# Mutating a minibinder against a bacterial ABM domain-containing protein

Target, an ABM domain-containing protein: MKKIFHLQVENKNSDRLVDAIKHEIRKYIKRERAKKTPEGFHFWEFECRFGETSENAEAVHQADLSEEIDKAHSAKWSECYVEIIAVPAKKPATPAKVVEEKK

Starting binder: GRRLTFEYLDFDVYASFDEEDKKYPVLYPYYDENDRFYEGYARVKASNERELKRKIKRIIREVLAAQ

A model of the two together, with the target as the first chain:
């Protein structure tokens, strides 16, 4: 995904726009996670960039996208640029390990 | 046929078989009650798909109980 989202639209609630953007991003990631990985890989990881424009966008972790969108909304940005590139991986980049905690 | 995906209690689950250690690396991404994103991960030993799903569902219920 390489997309500009509008955070302010005439006759639309901006909080609802933010919620719709977050939903679209989660839906996109879910579709990409469902795709078959290349042999030797088990997961899709996502390299993300976020900013006001594509030219000034900076790398962000997937877990931080929601917070960055909220910050842009609070700062009254008219739009934001979101870039999400699926990359095959053997292990998750941000693990929450629970296997050894089971009894 | 060594790949499994399903939904359980609003978790999306992705599992595939790893021939190197004969286990299933399992990813179950989720959001907590504060809308914080996590990538849940476990390596699960299972002889068949039914056993695998049962173990993953137990892991997910334990994650929910710990919140």
């Amino acid at each position: 995904m390489k997309k500009i989202f509008h955070l302010q639209v005439e006759n639309k609630n901006s909080d609802r726009l933010v919620d719709a953007i977050k939903h679209e991003i989660r839906k996109y990631i879910k579709r990409e996670r469902a795709k078959k990985t290349p042999e030797g890989f088990h997961f899709w990881e996502f390299e993300c960039r976020f900013g006001e424009t594509s030219e000034n966008a900076e790398a962000v972790h997937q877990a931080d996208l929601s917070e960055e969108i909220d910050k842009a909304h609070s700062a009254k940005w008219s739009e934001c640029y979101v870039e999400i590139i699926a990359v095959p991986a053997k292990k998750p980049a941000t693990p929450a390990k629970v296997v050894e905690e089971k009894k | 046929g060594r790949r499994l995906t399903f939904e359980y209690l609003d978790f999306d689950v992705y599992a595939s078989f790893d021939e190197e250690d004969k286990k299933y690396p399992v990813l179950y991404p989720y959001y907590d009650e504060n809308d914080r994103f996590y990538e849940g991960y476990a390596r699960v030993k299972a002889s068949n798909e039914r056993e695998l799903k049962r173990k993953i569902k137990r892991i997910i219920r334990e994650v929910l109980a710990a919140q």

All structures and changes in binding described here are predictions, not measurements.

## Step 1

With p.Arg3Gln and p.Arg43Glu in the binder, the target is predicted to be engaged better than by the parent, here the starting design. Binder Arg3 lies against target Lys36 and hydrogen-bonds to the Ala34 backbone; Gln3 bonds to target Thr37 instead. Binder Arg43 only grazes target Val99, whereas Glu43 forms a salt bridge with target Lys91. Shedding positive charge plausibly suits this lysine-rich surface. Both mutations pass into the new parent.

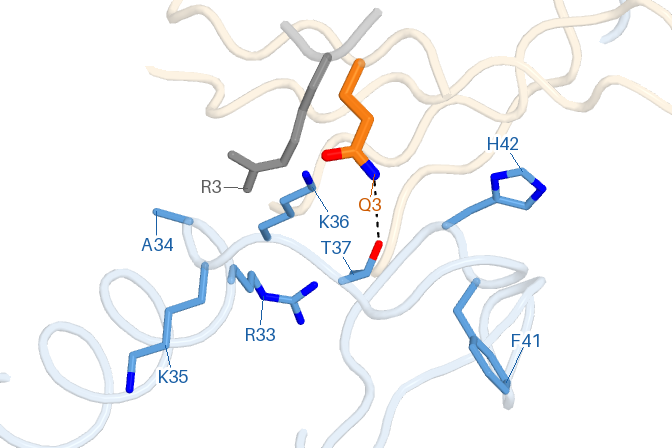
Binder p.Arg3Gln near target Ala34, Lys36 and Thr37, with the old side chain gray, the new one orange and target residues blue. Each close-up shows one of several predicted models, with close polar atoms joined by dashes; some don't hold up in repeat predictions, and the text doesn't count them.

## Step 2

The variant with p.Pro29Val and p.Glu43Tyr is predicted to bind about as strongly as the parent. Binder Val29 keeps little of proline's contact with target Arg33. Tyr43 trades the salt bridge to target Lys91 for a backbone hydrogen bond with Val99, and binder Phe37 gains contact with target Arg33. Gains may offset losses, and the parent stays.

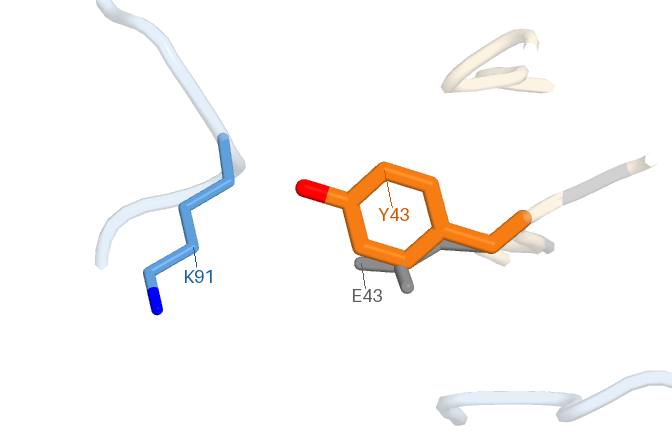
Binder p.Glu43Tyr beside target Lys91.

## Step 3

Introduce p.Phe17Gln, p.Asp18Thr and p.Tyr31Gln, and the prediction is a large decline in binding. In the parent, binder Asp18 hydrogen-bonds to target His42, Phe17 brushes that histidine, and Tyr31 rests on target Arg26. The variant cannot be placed reliably on the target, so its contacts are unknown. Losing aromatic bulk might unsettle the binder's sheet. All three are discarded.

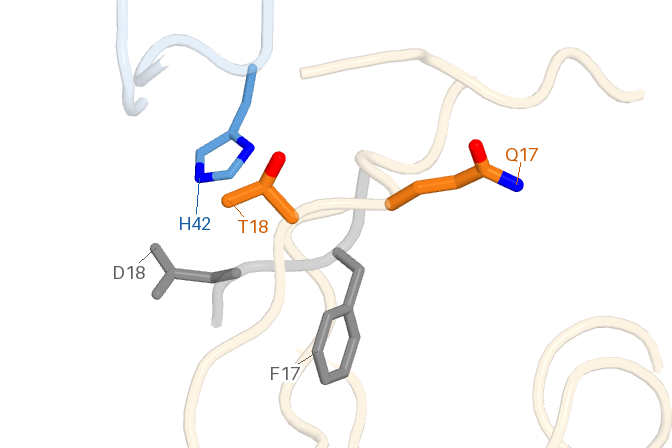
Binder p.Asp18Thr and p.Phe17Gln near target His42, with the variant laid onto the parent's pose.

## Step 4

With p.Lys45Asn in place, the target is engaged about as well as by the parent in the model. Both side chains at this binder loop position only skim target Glu101, so the charge probably contributes little. Binder Tyr41 picks up contact with target Pro95, but the mutation is not kept.

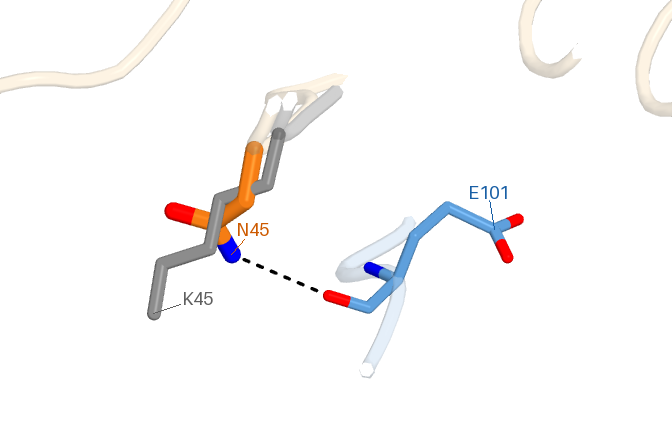
Binder p.Lys45Asn beside target Glu101.

## Step 5

The variant with p.Glu7Ser and p.Lys45Arg is expected to bind about as strongly as the parent. Binder Ser7 loses glutamate's salt bridge with target Lys30, and Arg45 makes no lasting contact. The bridge seems dispensable, perhaps because binder Asp12 also pairs with that lysine. Neither mutation is retained.

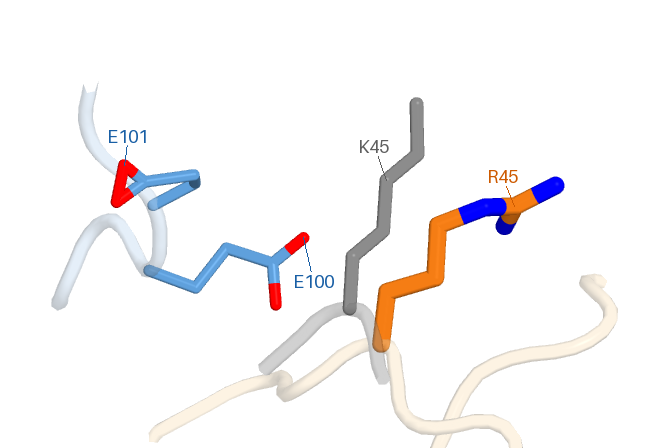
Binder p.Lys45Arg near target Glu100 and Glu101.

## Step 6

Introduce p.Glu7Gln, p.Tyr14Phe and p.Tyr30Phe, and predicted binding declines. Binder Gln7 gives up the bridge to target Lys30, but so did serine without evident cost. Binder Phe14 lies against target Arg33 and Phe43 as tyrosine does, while position 30 stays off the interface. The missing hydroxyls may matter, though the contacts do not show how. The parent stands.

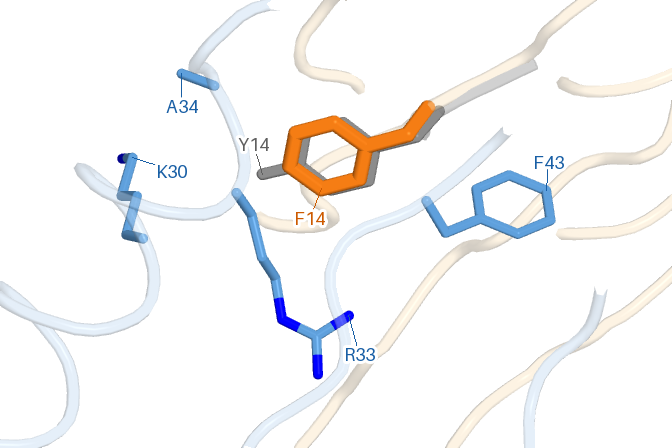
Binder p.Tyr14Phe among target Lys30, Arg33, Ala34 and Phe43.

## Step 7

With p.Glu39Pro, p.Glu43Leu and p.Arg58Asp, the target is predicted to be engaged worse than by the parent. Binder Pro39 and Leu43 lose the salt bridges to target Arg33 and Lys91, respectively, leaving only glancing contacts. Proline also lacks the backbone NH used in strand pairing and may distort the fourth strand. Binder position 58, in the helix, has no stable target contact either way. The set is dropped.

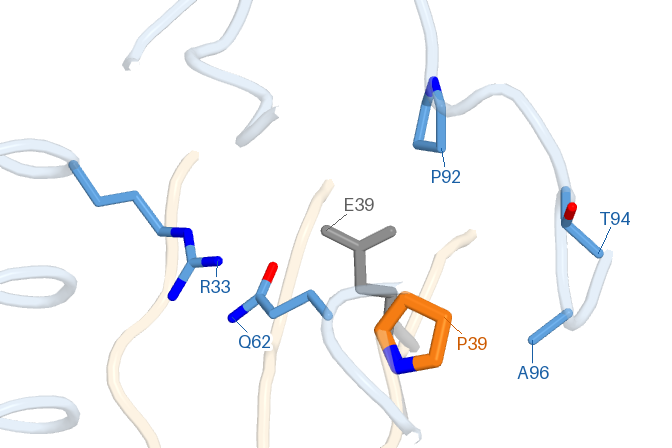
Binder p.Glu39Pro near target Arg33, Pro92 and Thr94.

## Step 8

The variant with p.Pro25Leu, p.Phe37Tyr and p.Val44Ile is predicted to bind more strongly than the parent. Binder Leu25 keeps proline's contacts with target His42 and Phe43 and extends to Lys91. Tyr37 still rests on target Gln62 and Ala63, and adds hydrogen bonds to Arg33 and Gln62, as its hydroxyl allows. Ile44, like valine, hardly meets target Glu101.

Elsewhere, binder Lys23 pairs with target Glu100, although binder Glu43 nears that same acid and Asp18 loses its bond to target His42. Fuller packing and the hydroxyl are plausible contributors, and all three mutations carry forward.

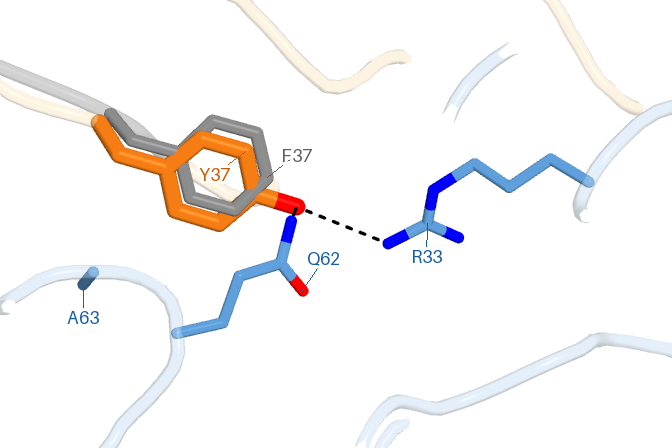
Binder p.Phe37Tyr with target Arg33, Gln62 and Ala63.

## Step 9

Introduce p.Asp35Leu and p.Arg58Met, and modelled binding weakens. Binder Asp35 forms salt bridges with target Lys22 and Arg26, while Leu35 offers only nonpolar contact with Lys22 and His23. This basic patch probably prefers an acid, though Met58, away from the target, could also contribute. Neither is kept.

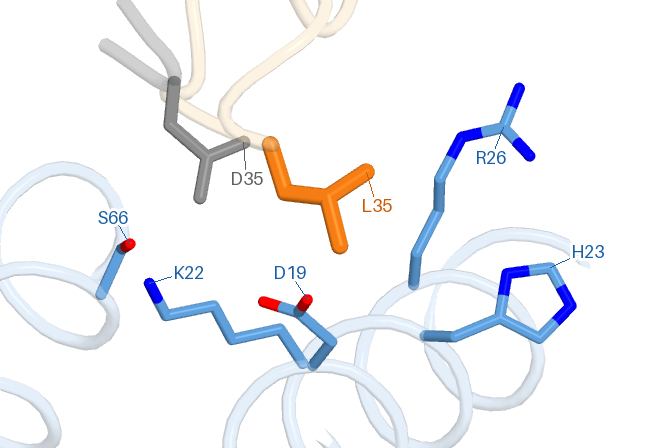
Binder p.Asp35Leu near target Lys22, His23 and Arg26.

## Step 10

With p.Tyr38Gln alone, the target is predicted to be engaged better than by the parent. Neither side chain makes sustained contact with it. Binder Tyr41 shifts from target Val98 to Ala96, and binder Lys23 and Asp35 lose their bridges to target Glu100 and Lys22, respectively. These changes do not explain the gain, which may be indirect. Gln38 joins the parent.

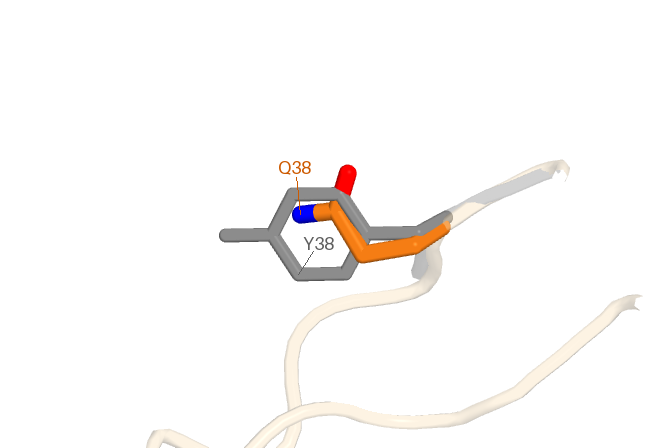
Binder p.Tyr38Gln, with no target residue close enough to draw.

## Step 11

The variant with p.Pro29Thr, p.Glu39Gln and p.Glu51Gln binds more strongly than the parent in the prediction. Binder Thr29 loses proline's contact with target Arg33. Gln39 gives up a salt bridge to target Arg33 and a hydrogen bond to Thr94, keeping only light contacts. Helix position 51 remains away from the target.

Meanwhile, binder Gln3 gains hydrogen bonds to the backbone of target Thr37 and His42, and binder Tyr14 meets target Ala34, though Leu25 leaves target Lys91. Threonine suits a strand better than proline, so the sheet may settle more favorably. All three are adopted.

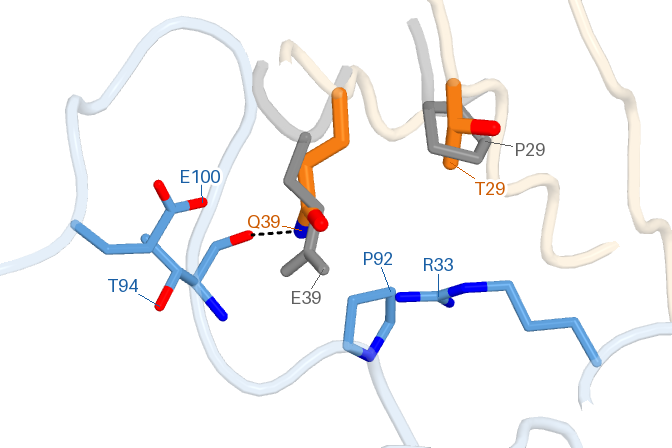
Binder p.Glu39Gln and p.Pro29Thr near target Arg33, Pro92 and Thr94.

## Step 12

Introduce p.Asp12Glu, p.Tyr31Phe and p.Tyr41Arg, and the expected result is weaker binding. Binder Glu12 still touches target Lys30 but loses the salt bridge, while Phe31 preserves contact with target Arg26. Arg41 keeps target Pro92 and gains a backbone bond with Val99, but gives up tyrosine's contact with target Phe43. Binder Glu43 also loses its bridge to target Lys91. Poorer aromatic packing and charge pairing could both contribute. The parent is unchanged.

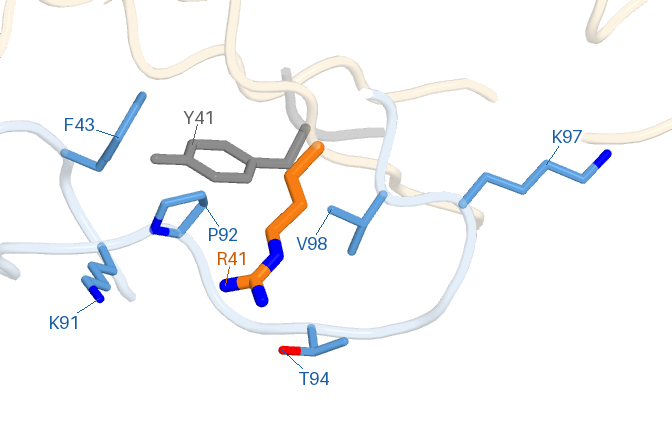
Binder p.Tyr41Arg near target Phe43, Lys91 and Pro92.

## Step 13

With p.Leu27Met, p.Tyr31Pro and p.Glu43Lys, the target is engaged worse than by the parent in the model. Binder Met27 retains leucine's contacts with target Phe43 and Pro92 and adds Arg33. Pro31 abandons target Arg26, which trades binder Asp35 for Asp12 as its salt-bridge partner. Lys43 exchanges the bridge to target Lys91 for a backbone bond with Val99, as tyrosine did without evident cost. Its positive charge, or another proline in a strand, may be to blame. None is kept.

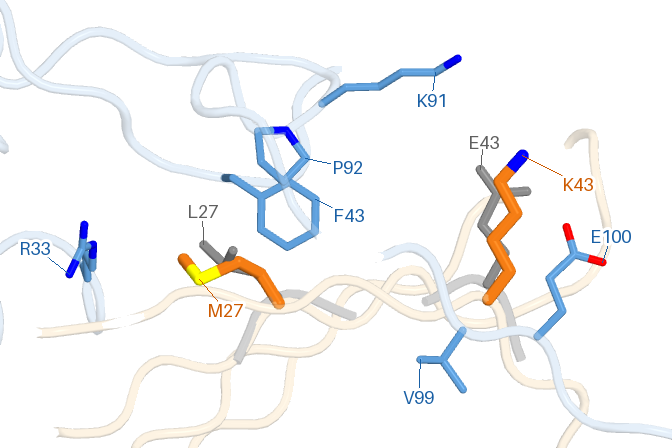
Binder p.Leu27Met and p.Glu43Lys near target Arg33, Phe43, Lys91 and Pro92.

## Step 14

The p.Lys45Arg variant is computed to bind about as strongly as the parent. Binder Lys45 now has no persistent target contact, and arginine merely brushes target Glu101. This again suggests a peripheral loop position, and lysine stays.

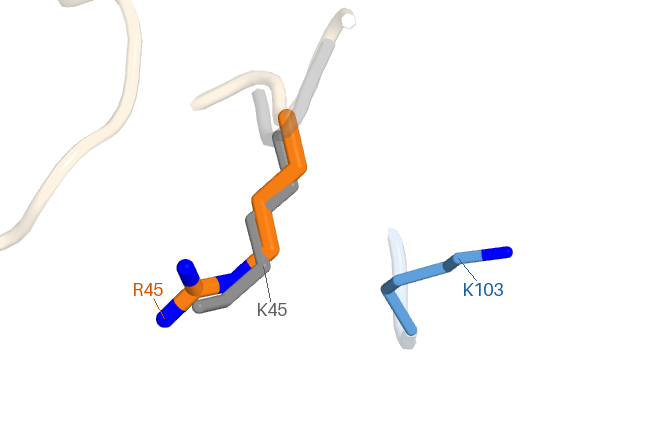
Binder p.Lys45Arg near target Lys103.

## Step 15

Introduce p.Tyr28Trp and p.Gln39Glu, and predicted binding shows no real shift. Neither aromatic at binder position 28 engages the target. Glu39 touches target Arg33 only lightly, without restoring the earlier salt bridge, and binder Tyr14 loses target Ala34. Removing this charge was therefore probably not the main gain in step 11. The parent stays.

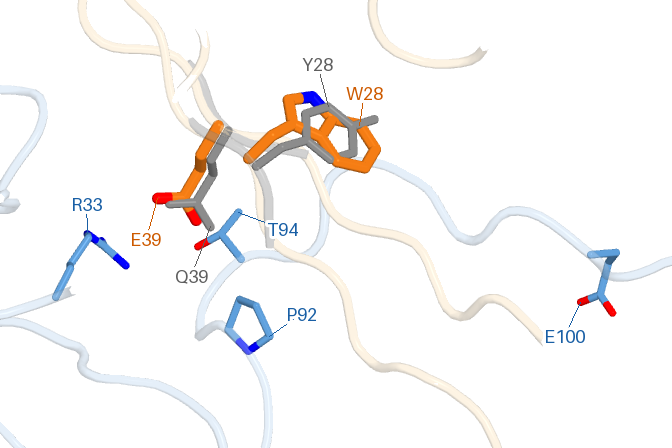
Binder p.Gln39Glu and p.Tyr28Trp, with target Arg33, Pro92 and Thr94.

## Step 16

With p.Phe17Tyr, p.Tyr37Phe and p.Glu49Lys, the target is predicted to be engaged worse than by the parent. Binder Phe37 still lies on target Gln62 and Ala63 but cannot hydrogen-bond to Arg33, and binder Gln3 loses its bond to the target Thr37 backbone. Tyr17, like phenylalanine, just grazes target His42, and position 49 stays clear of the target. The result fits a useful hydroxyl at position 37 without isolating it. The set is discarded.

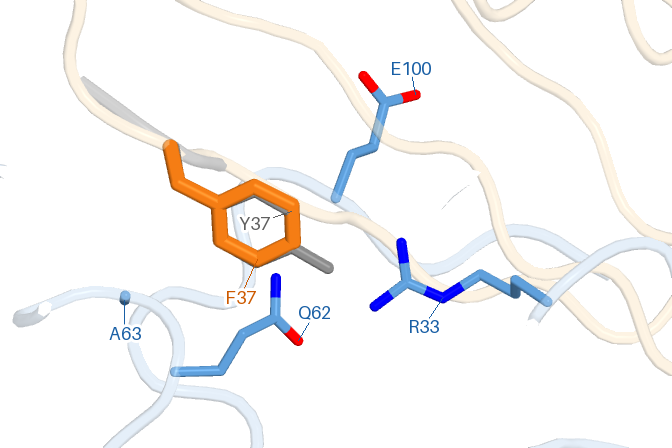
Binder p.Tyr37Phe with target Arg33, Gln62 and Ala63.

## Step 17

The variant with p.Gln3Glu, p.Phe17Thr and p.Leu25Tyr is predicted to bind far less strongly than the parent. Binder Glu3 touches target Lys36 and retains a bond to the Thr37 backbone, but loses glutamine's other hydrogen bonds, to Thr37 and His42; a carboxylate cannot donate as an amide does. Tyr25 keeps leucine's contacts with target His42 and Phe43, and Thr17 still hardly reaches His42. Every variant replacing binder Phe17 fares worse, hinting at a structural role, though it never changes alone. None is retained.

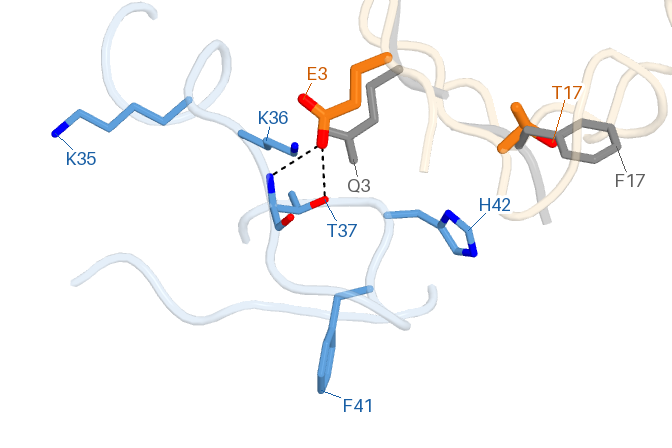
Binder p.Gln3Glu and p.Phe17Thr near target Lys36, Thr37 and His42.

## The resulting design

The best design is the parent from step 11, combining the mutations of steps 1, 8, 10 and 11. It is predicted to bind far better than the start, with a confidently modelled interface.

Final binder: GRQLTFEYLDFDVYASFDEEDKKYLVLYTYYDENDRYQQGYAEIKASNERQLKRKIKRIIREVLAAQ

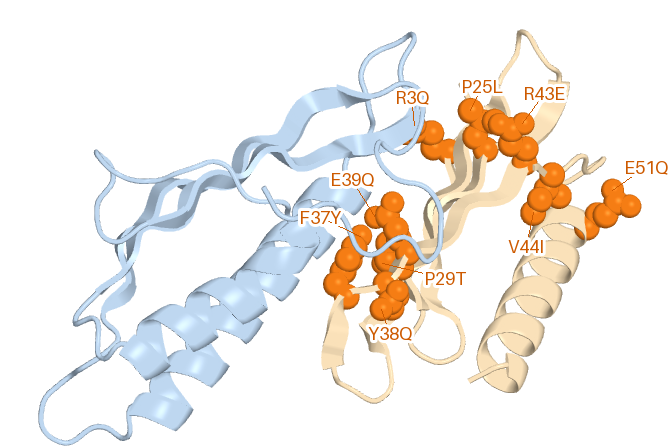
The final complex, with the target pale blue, the binder pale orange and side chains that differ from the start as orange spheres.

## What the target wants

The predictions favor a binder sheet with acids facing the target's basic residues: Asp12 at target Lys30, Asp35 at Arg26 and Glu43 at Lys91, though the last can be traded away. Binder Glu7 and a charge at position 39 appear optional.

They also favor hydrophobic cover for target Phe43 and its neighbors His42 and Pro92, supplied by binder Leu25, Leu27 and Tyr41. Binder Tyr14 lies over target Arg33 and Ala34, and Tyr31 over Arg26. Hydrogen bonds come from an amide at binder position 3 to target Thr37 and His42, from binder Ser16 to His42, and from binder Tyr37 to target Arg33. Away from the interface, glutamine is preferred to tyrosine at binder position 38, while position 45 tolerates the polar residues tried.

The predictions argue against new prolines in the strands, positive charge at binder positions 41 and 43, and replacing binder Phe17, Tyr31 or Asp35. These cautions are inferences, since each comes from mutations made together.